User: The target is a peptidase S26 domain-containing protein from Sulfuricurvum sp. IAE1.

Target sequence: MGMKISRQSLKPVFRSKLLWAGLAWVALFPTVYEALPTRIELTMDHSLEHSVWLTHKPFDPAKDQYGVFAPTVKNEYTRDVKYLFKEIGCRGGQELQSSITGEYFCESKYLGSAKPTDKNGKPVEHFVFNGIIPEGSFFMVGTHERSYDSRYYGFVRADQIERGARPLW

Starting nanobody, numbered sequentially: QVQLQESGGGLVQAGGSLRLSCAASGTTSSIKFTGWYRQAPGKEREFVATINRSGKTSYADSVKGRFTISRDNAKNTVYLQMNSLKPEDTAVYYCAVLVKGYTYELYWGQGTQVTVSS

Backbone model:
Amino acid sequence: MGMKISRQSLKPVFRSKLLWAGLAWVALFPTVYEALPTRIELTMDHSLEHSVWLTHKPFDPAKDQYGVFAPTVKNEYTRDVKYLFKEIGCRGGQELQSSITGEYFCESKYLGSAKPTDKNGKPVEHFVFNGIIPEGSFFMVGTHERSYDSRYYGFVRADQIERGARPLW
Amino acid sequence: QVQLQESGGGLVQAGGSLRLSCAASGTTSSIKFTGWYRQAPGKEREFVATINRSGKTSYADSVKGRFTISRDNAKNTVYLQMNSLKPEDTAVYYCAVLVKGYTYELYWGQGTQVTVSS
């Protein structure tokens, strides 16, 4: 017969419905949050002016101005990045022009330039494309001059953009 | 080859106006865009305005409503009308053209100084 150790101080804690409800909520919250079709998200990334966003699923290729997507390339610039928040600079069906020196234009709009080197002086190649963007593809940009975006890794497809976004602040 | 000559810069008091000109010569039929950039001391060159072949324009947010880009095709000249000038607008202003040849290349003028005093 097993010795009954005094576990009353432990058993009330483990038997509390409030404690177990709290533990279940903590365990389920990340799953529920990730499943929400519309949610508020924060960015600490300085590639855009805004840091508080309302995101929604699915991404609307026709109406959304911002998108959330996983990096399309794996390198030293994306190693620690799970998701990127970028603005749509140019859409499928629009004409994108890029100079050999890395200046980008969509129709009449200047989108920014690619830098020839990173912040440490290391050479960085840029994406060169001139013509009509294929339908379902997007040229994604950030507002920061050193935003790592489509100026370097090229188009992002609609099926790679997991959520649309709208700035709250 | 395209060659650019800027003119119209100078010293002006805050709230004043200037009109910059960019005269293009050479193979001008291949120009896709003409634009203005500026560079303040110790800062990187930044976009100001563009005009494309169809006459559509684009502006940096910092100059919208104050600056107007326009073109005179007969003179191959693009203008930047700068109104309500602020000391923050002090910079060397460069004309640039995007030229379609075998590749797309951006050609720069020599620059013209704009100084806005308070």

Model: All structures and outcomes here come from computational prediction, with no binding measured.

User: What does T to N at position 57 of the nanobody do?

Model: The edit is predicted to be tolerated, and the starting design remains the incumbent. Either residue at this CDR2 position only grazes the target's S108. The binder's T50 trades its hydrogen bond to the S108 backbone for packing, at no apparent net cost.

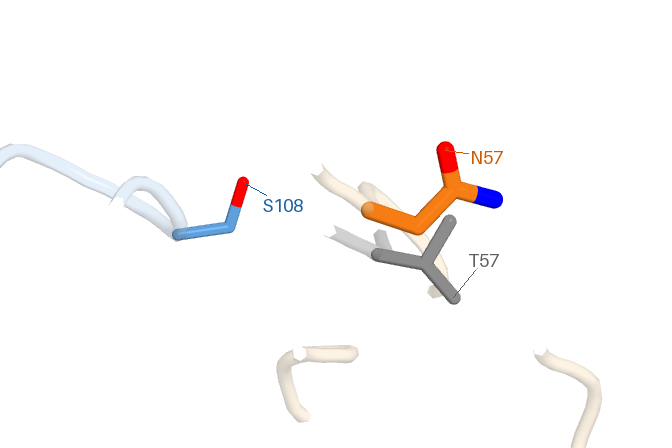
T to N at position 57 beside S108, with the old side chain gray, the new one orange and target residues blue. Each close-up shows one of several predicted models, with close polar atoms joined by dashes; the text goes by what most predictions agree on, which may be fewer bonds.

User: What about Y to L at position 104, in CDR3?

Model: Predicted binding is about the same, so the incumbent stays. Like tyrosine, leucine lies against the target's Q97 and N130 and makes a backbone-to-backbone hydrogen bond with its I100. The aromatic ring appears dispensable.

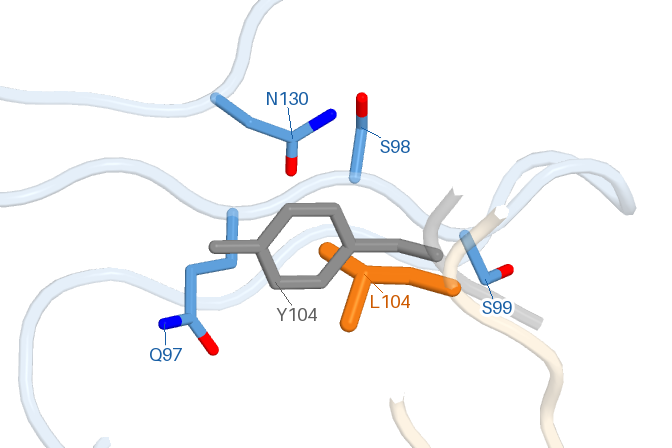
Y to L at position 104, with target residues Q97, S98, S99 and N130.

User: And L to V at position 98, also in CDR3?

Model: This design is predicted to bind far more weakly. The incumbent's L98 rests against the target's F105, whereas valine yields no reliable model of the complex. The shorter side chain may fail to reach the ring.

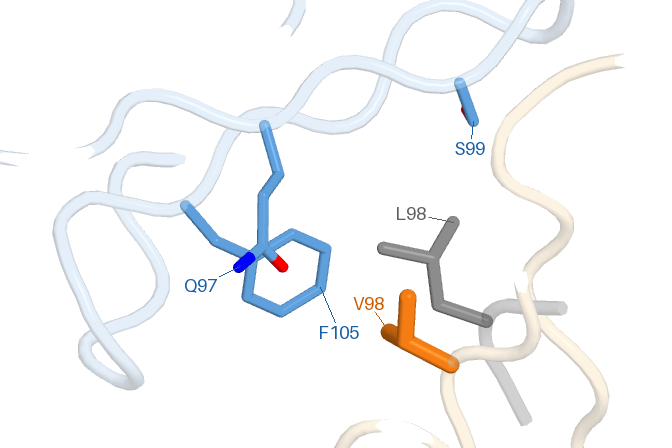
V in place of L at position 98, near the target's Q97, S99 and F105.

User: Suppose it is L to T at position 98.

Model: That is predicted to be severely damaging too, with no dependable binding arrangement. Threonine has roughly valine's shape plus a hydroxyl, probably a poor substitute for leucine against the target's nonpolar F105.

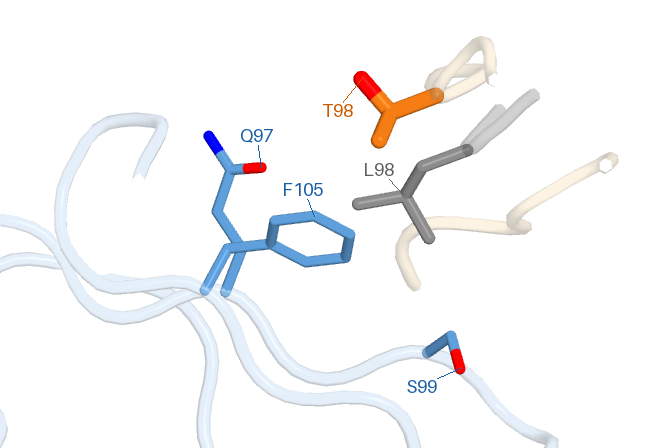
L to T at position 98, alongside target Q97, S99 and F105.

User: How does F to I at position 33, in CDR1, fare?

Model: It is predicted to bind far more tightly and becomes the incumbent. Phenylalanine touches the target's Q97, F105, E107 and S108, while isoleucine keeps only F105. Other binder residues move in, however: K32 meets the target's Q97, S58 packs against its S108, and T57 forms a backbone hydrogen bond to S108. Removing the bulky ring may let these loops settle closer.

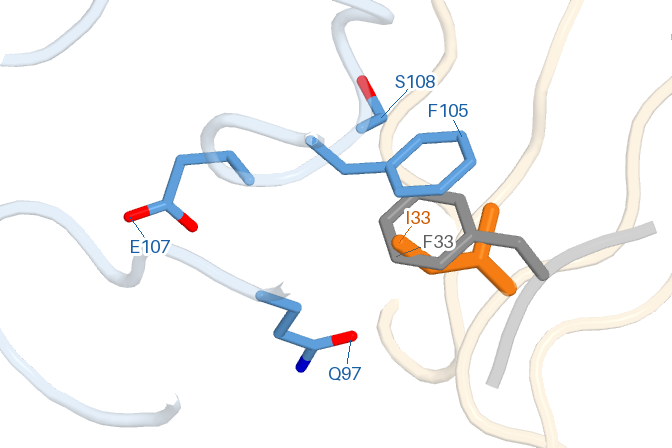
F to I at position 33, with the target's Q97, F105, E107 and S108.

User: On that design, what does S to E at position 58 do?

Model: The prediction is weaker binding, so serine stays. Both residues sit against the target's S108 and K109, but glutamate makes no salt bridge with that lysine. The backbone hydrogen bond to S108 shifts from the binder's T57 to K56, suggesting that the larger side chain displaces CDR2.

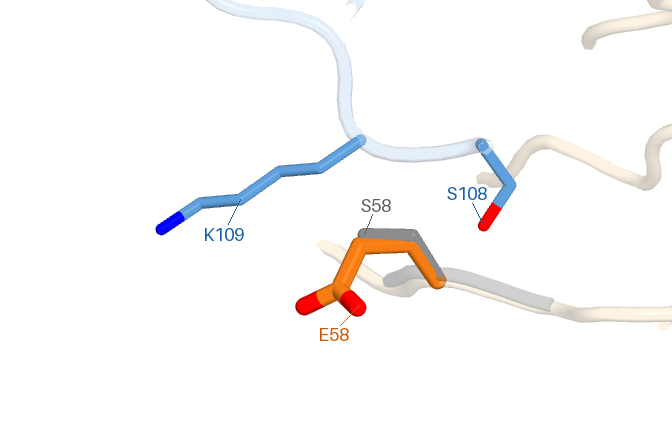
S to E at position 58, beside target S108 and K109.

User: What about L to I at position 98?

Model: The edit is predicted to be highly damaging. In the incumbent, L98 contacts the target's Q97, S99 and F105, and isoleucine retains only F105. The binder's K56 also swaps packing on the target's S108 for a backbone hydrogen bond. Since these side chains are isomers, shape seems decisive: like valine and threonine, isoleucine branches next to the backbone.

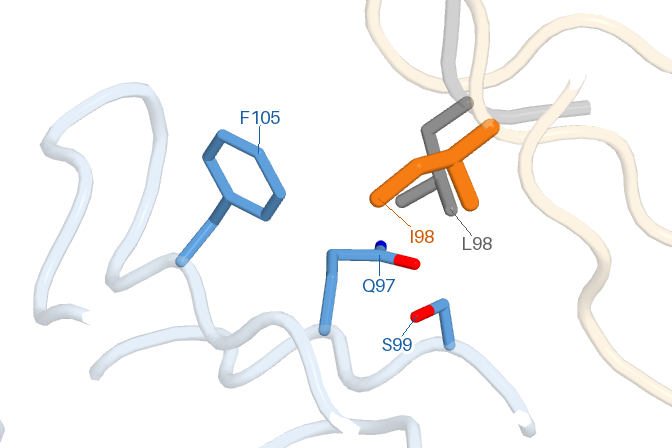
L to I at position 98, with target residues Q97, S99 and F105.

User: And N to Y at position 52, in CDR2?

Model: Much weaker binding is predicted. The incumbent's asparagine nestles against the target's S108, but with tyrosine the complex cannot be modelled with confidence. A large, rigid ring may not fit beside this target loop.

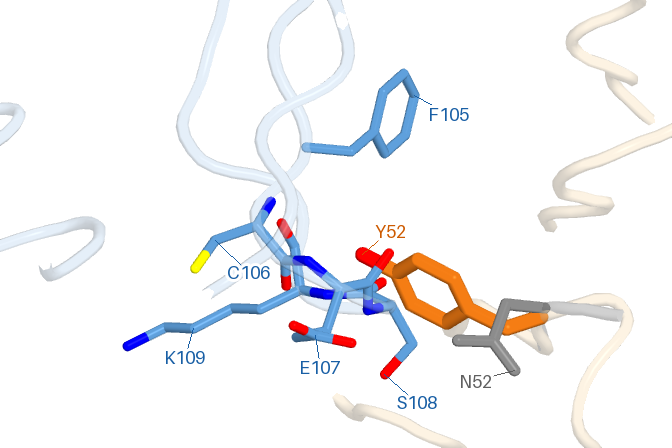
N to Y at position 52, overlaid on the earlier design's pose, with target residues F105 through K109.

User: How about N to L at position 52?

Model: Leucine is predicted to be tolerated, leaving the incumbent in place. It keeps the contact with the target's S108 and adds E107, while the binder's K56 leaves S108. Leucine is close to asparagine in size, so fit may matter more than polarity here.

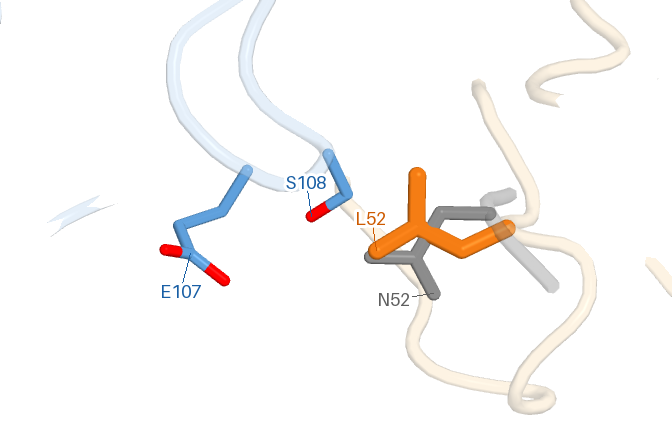
N to L at position 52, near the target's E107 and S108.

User: What happens with K to H at position 32, in CDR1?

Model: This design is predicted to bind more weakly. Histidine preserves lysine's packing against the target's Q97 and even adds a hydrogen bond to it, so the contacts do not explain the decline. Losing positive charge near the target's E95 is one possibility.

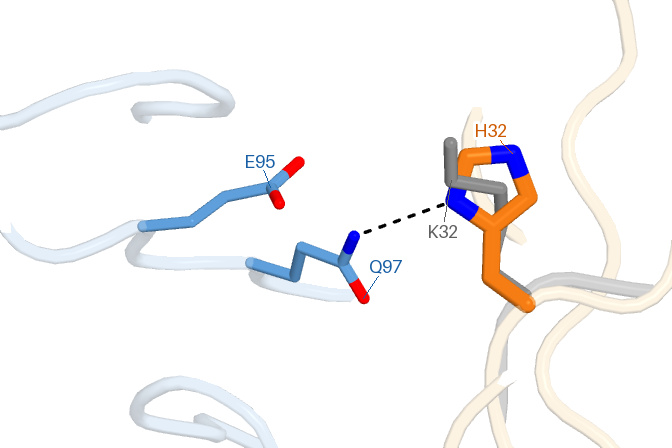
K to H at position 32, with target E95 and Q97.

User: And L to A at position 106, in CDR3?

Model: It is predicted to be very damaging. Leucine leans on the target's E103, whereas the alanine design has no trustworthy bound position. A lone methyl group probably leaves too much space unfilled.

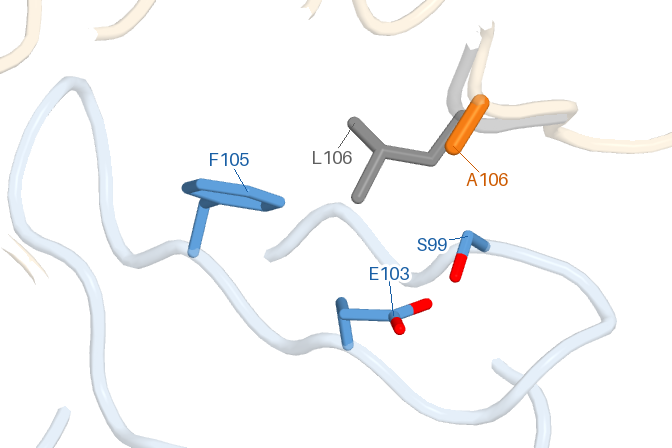
L to A at position 106, superimposed on the earlier design's pose, with the target's S99, E103 and F105.

User: What does S to T at position 58 do?

Model: Binding is predicted to weaken. Threonine still touches the target's S108 and K109 and gains a hydrogen bond to S108. Yet the binder loses both K56's packing and T57's backbone hydrogen bond with that serine. As with glutamate, extra bulk seems to disturb the neighbors.

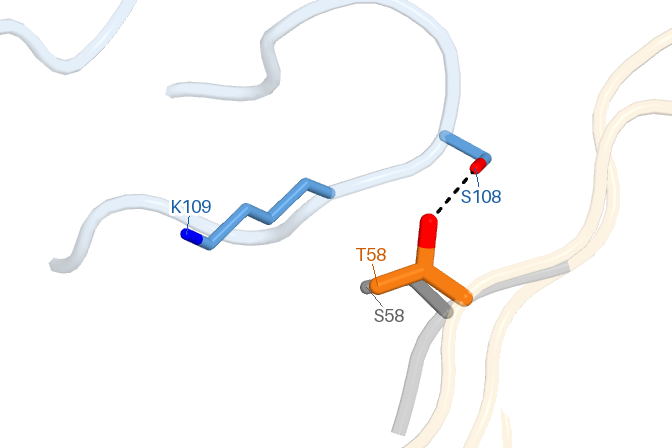
S to T at position 58, against target S108 and K109.

User: What about L to M at position 106?

Model: The edit is predicted to be advantageous, and this design becomes the incumbent. Methionine keeps leucine's contact with the target's E103 and also reaches F105. Its longer, flexible side chain probably adds nonpolar cover to the ring already touched by the binder's I33 and L98.

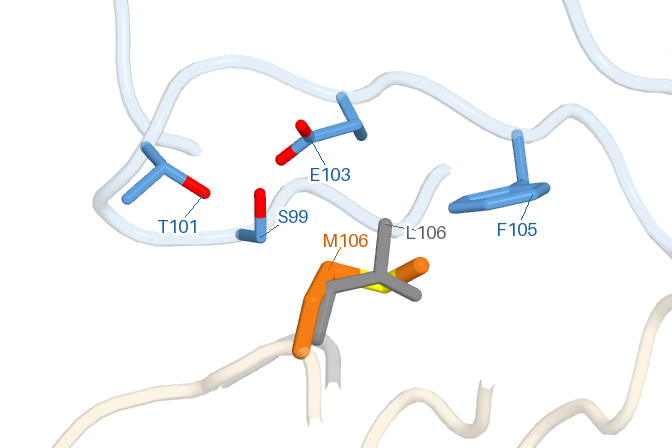
L to M at position 106, with the target's S99, T101, E103 and F105.

User: From there, how does L to Q at position 98 fare?

Model: It is predicted to bind far more weakly. Leucine fits against the target's Q97, S99 and F105, while glutamine gives no convincing complex. Glutamine avoids branching next to the backbone, but its polar amide probably suits this spot poorly. The position appears to need both leucine's shape and its hydrophobicity.

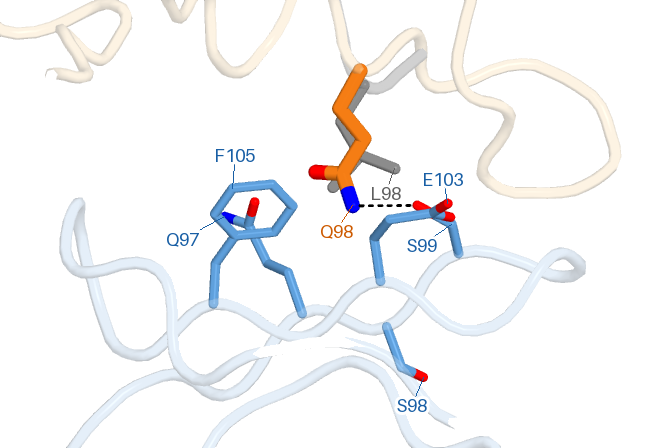
L to Q at position 98, among target Q97, S98, S99, E103 and F105.

User: And N to K at position 52?

Model: Lysine is predicted to be damaging, so the incumbent stays. It forms salt bridges with the target's E95 and E107 but gives up asparagine's contact with S108. The binder's K56 packing and S58 hydrogen bond to S108 also disappear. The new charge pairs apparently cannot compensate for that looser fit.

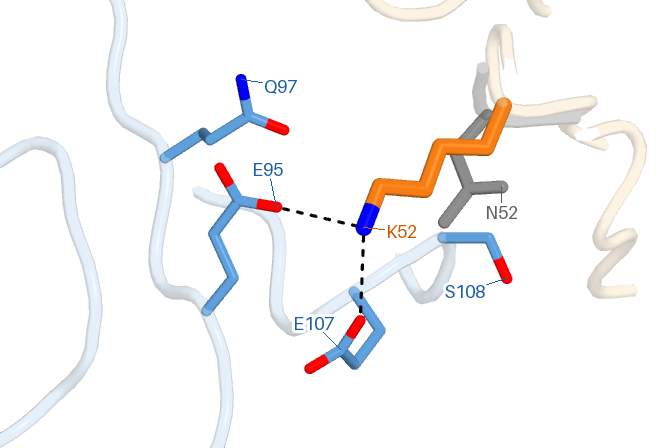
N to K at position 52, with target residues E95, Q97, E107 and S108.

User: Which design comes out best overall?

Model: It is the one combining F to I at position 33 with L to M at position 106. It is predicted to bind far more tightly than the starting nanobody, with moderate confidence in the modelled interface.

Final sequence: QVQLQESGGGLVQAGGSLRLSCAASGTTSSIKITGWYRQAPGKEREFVATINRSGKTSYADSVKGRFTISRDNAKNTVYLQMNSLKPEDTAVYYCAVLVKGYTYEMYWGQGTQVTVSS

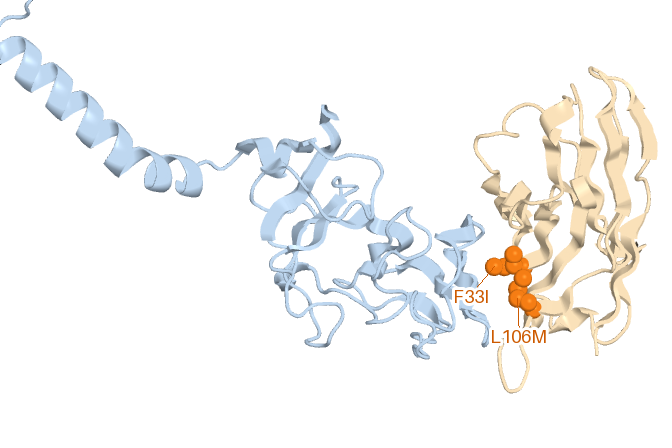
The final complex, with the target pale blue, the binder pale orange and the side chains that differ from the start as orange spheres.

User: What does this target want from a binder?

Model: The predictions favor nonpolar, nonaromatic side chains around the target's F105: isoleucine at binder position 33, leucine at 98 and methionine at 106. Position 98 accepts none of the alternatives tried.

Along the target's S108 and K109, they favor a compact CDR2, with serine at 58 and asparagine or leucine at 52. Lysine is preferred to histidine at 32, where it pairs with the target's E95 in the final model. Positions 57 and 104 allow some variation, with 104 hydrogen bonding through its backbone. In the binder's framework, Y37 and F47 contact the target's Y110 and E44 pairs with its K115, though these are untested.

The predictions argue against aromatic bulk at 33 or 52, enlarging 58, shrinking 106, and adding hydrogen bonds or salt bridges at the expense of the fit around the target's S108.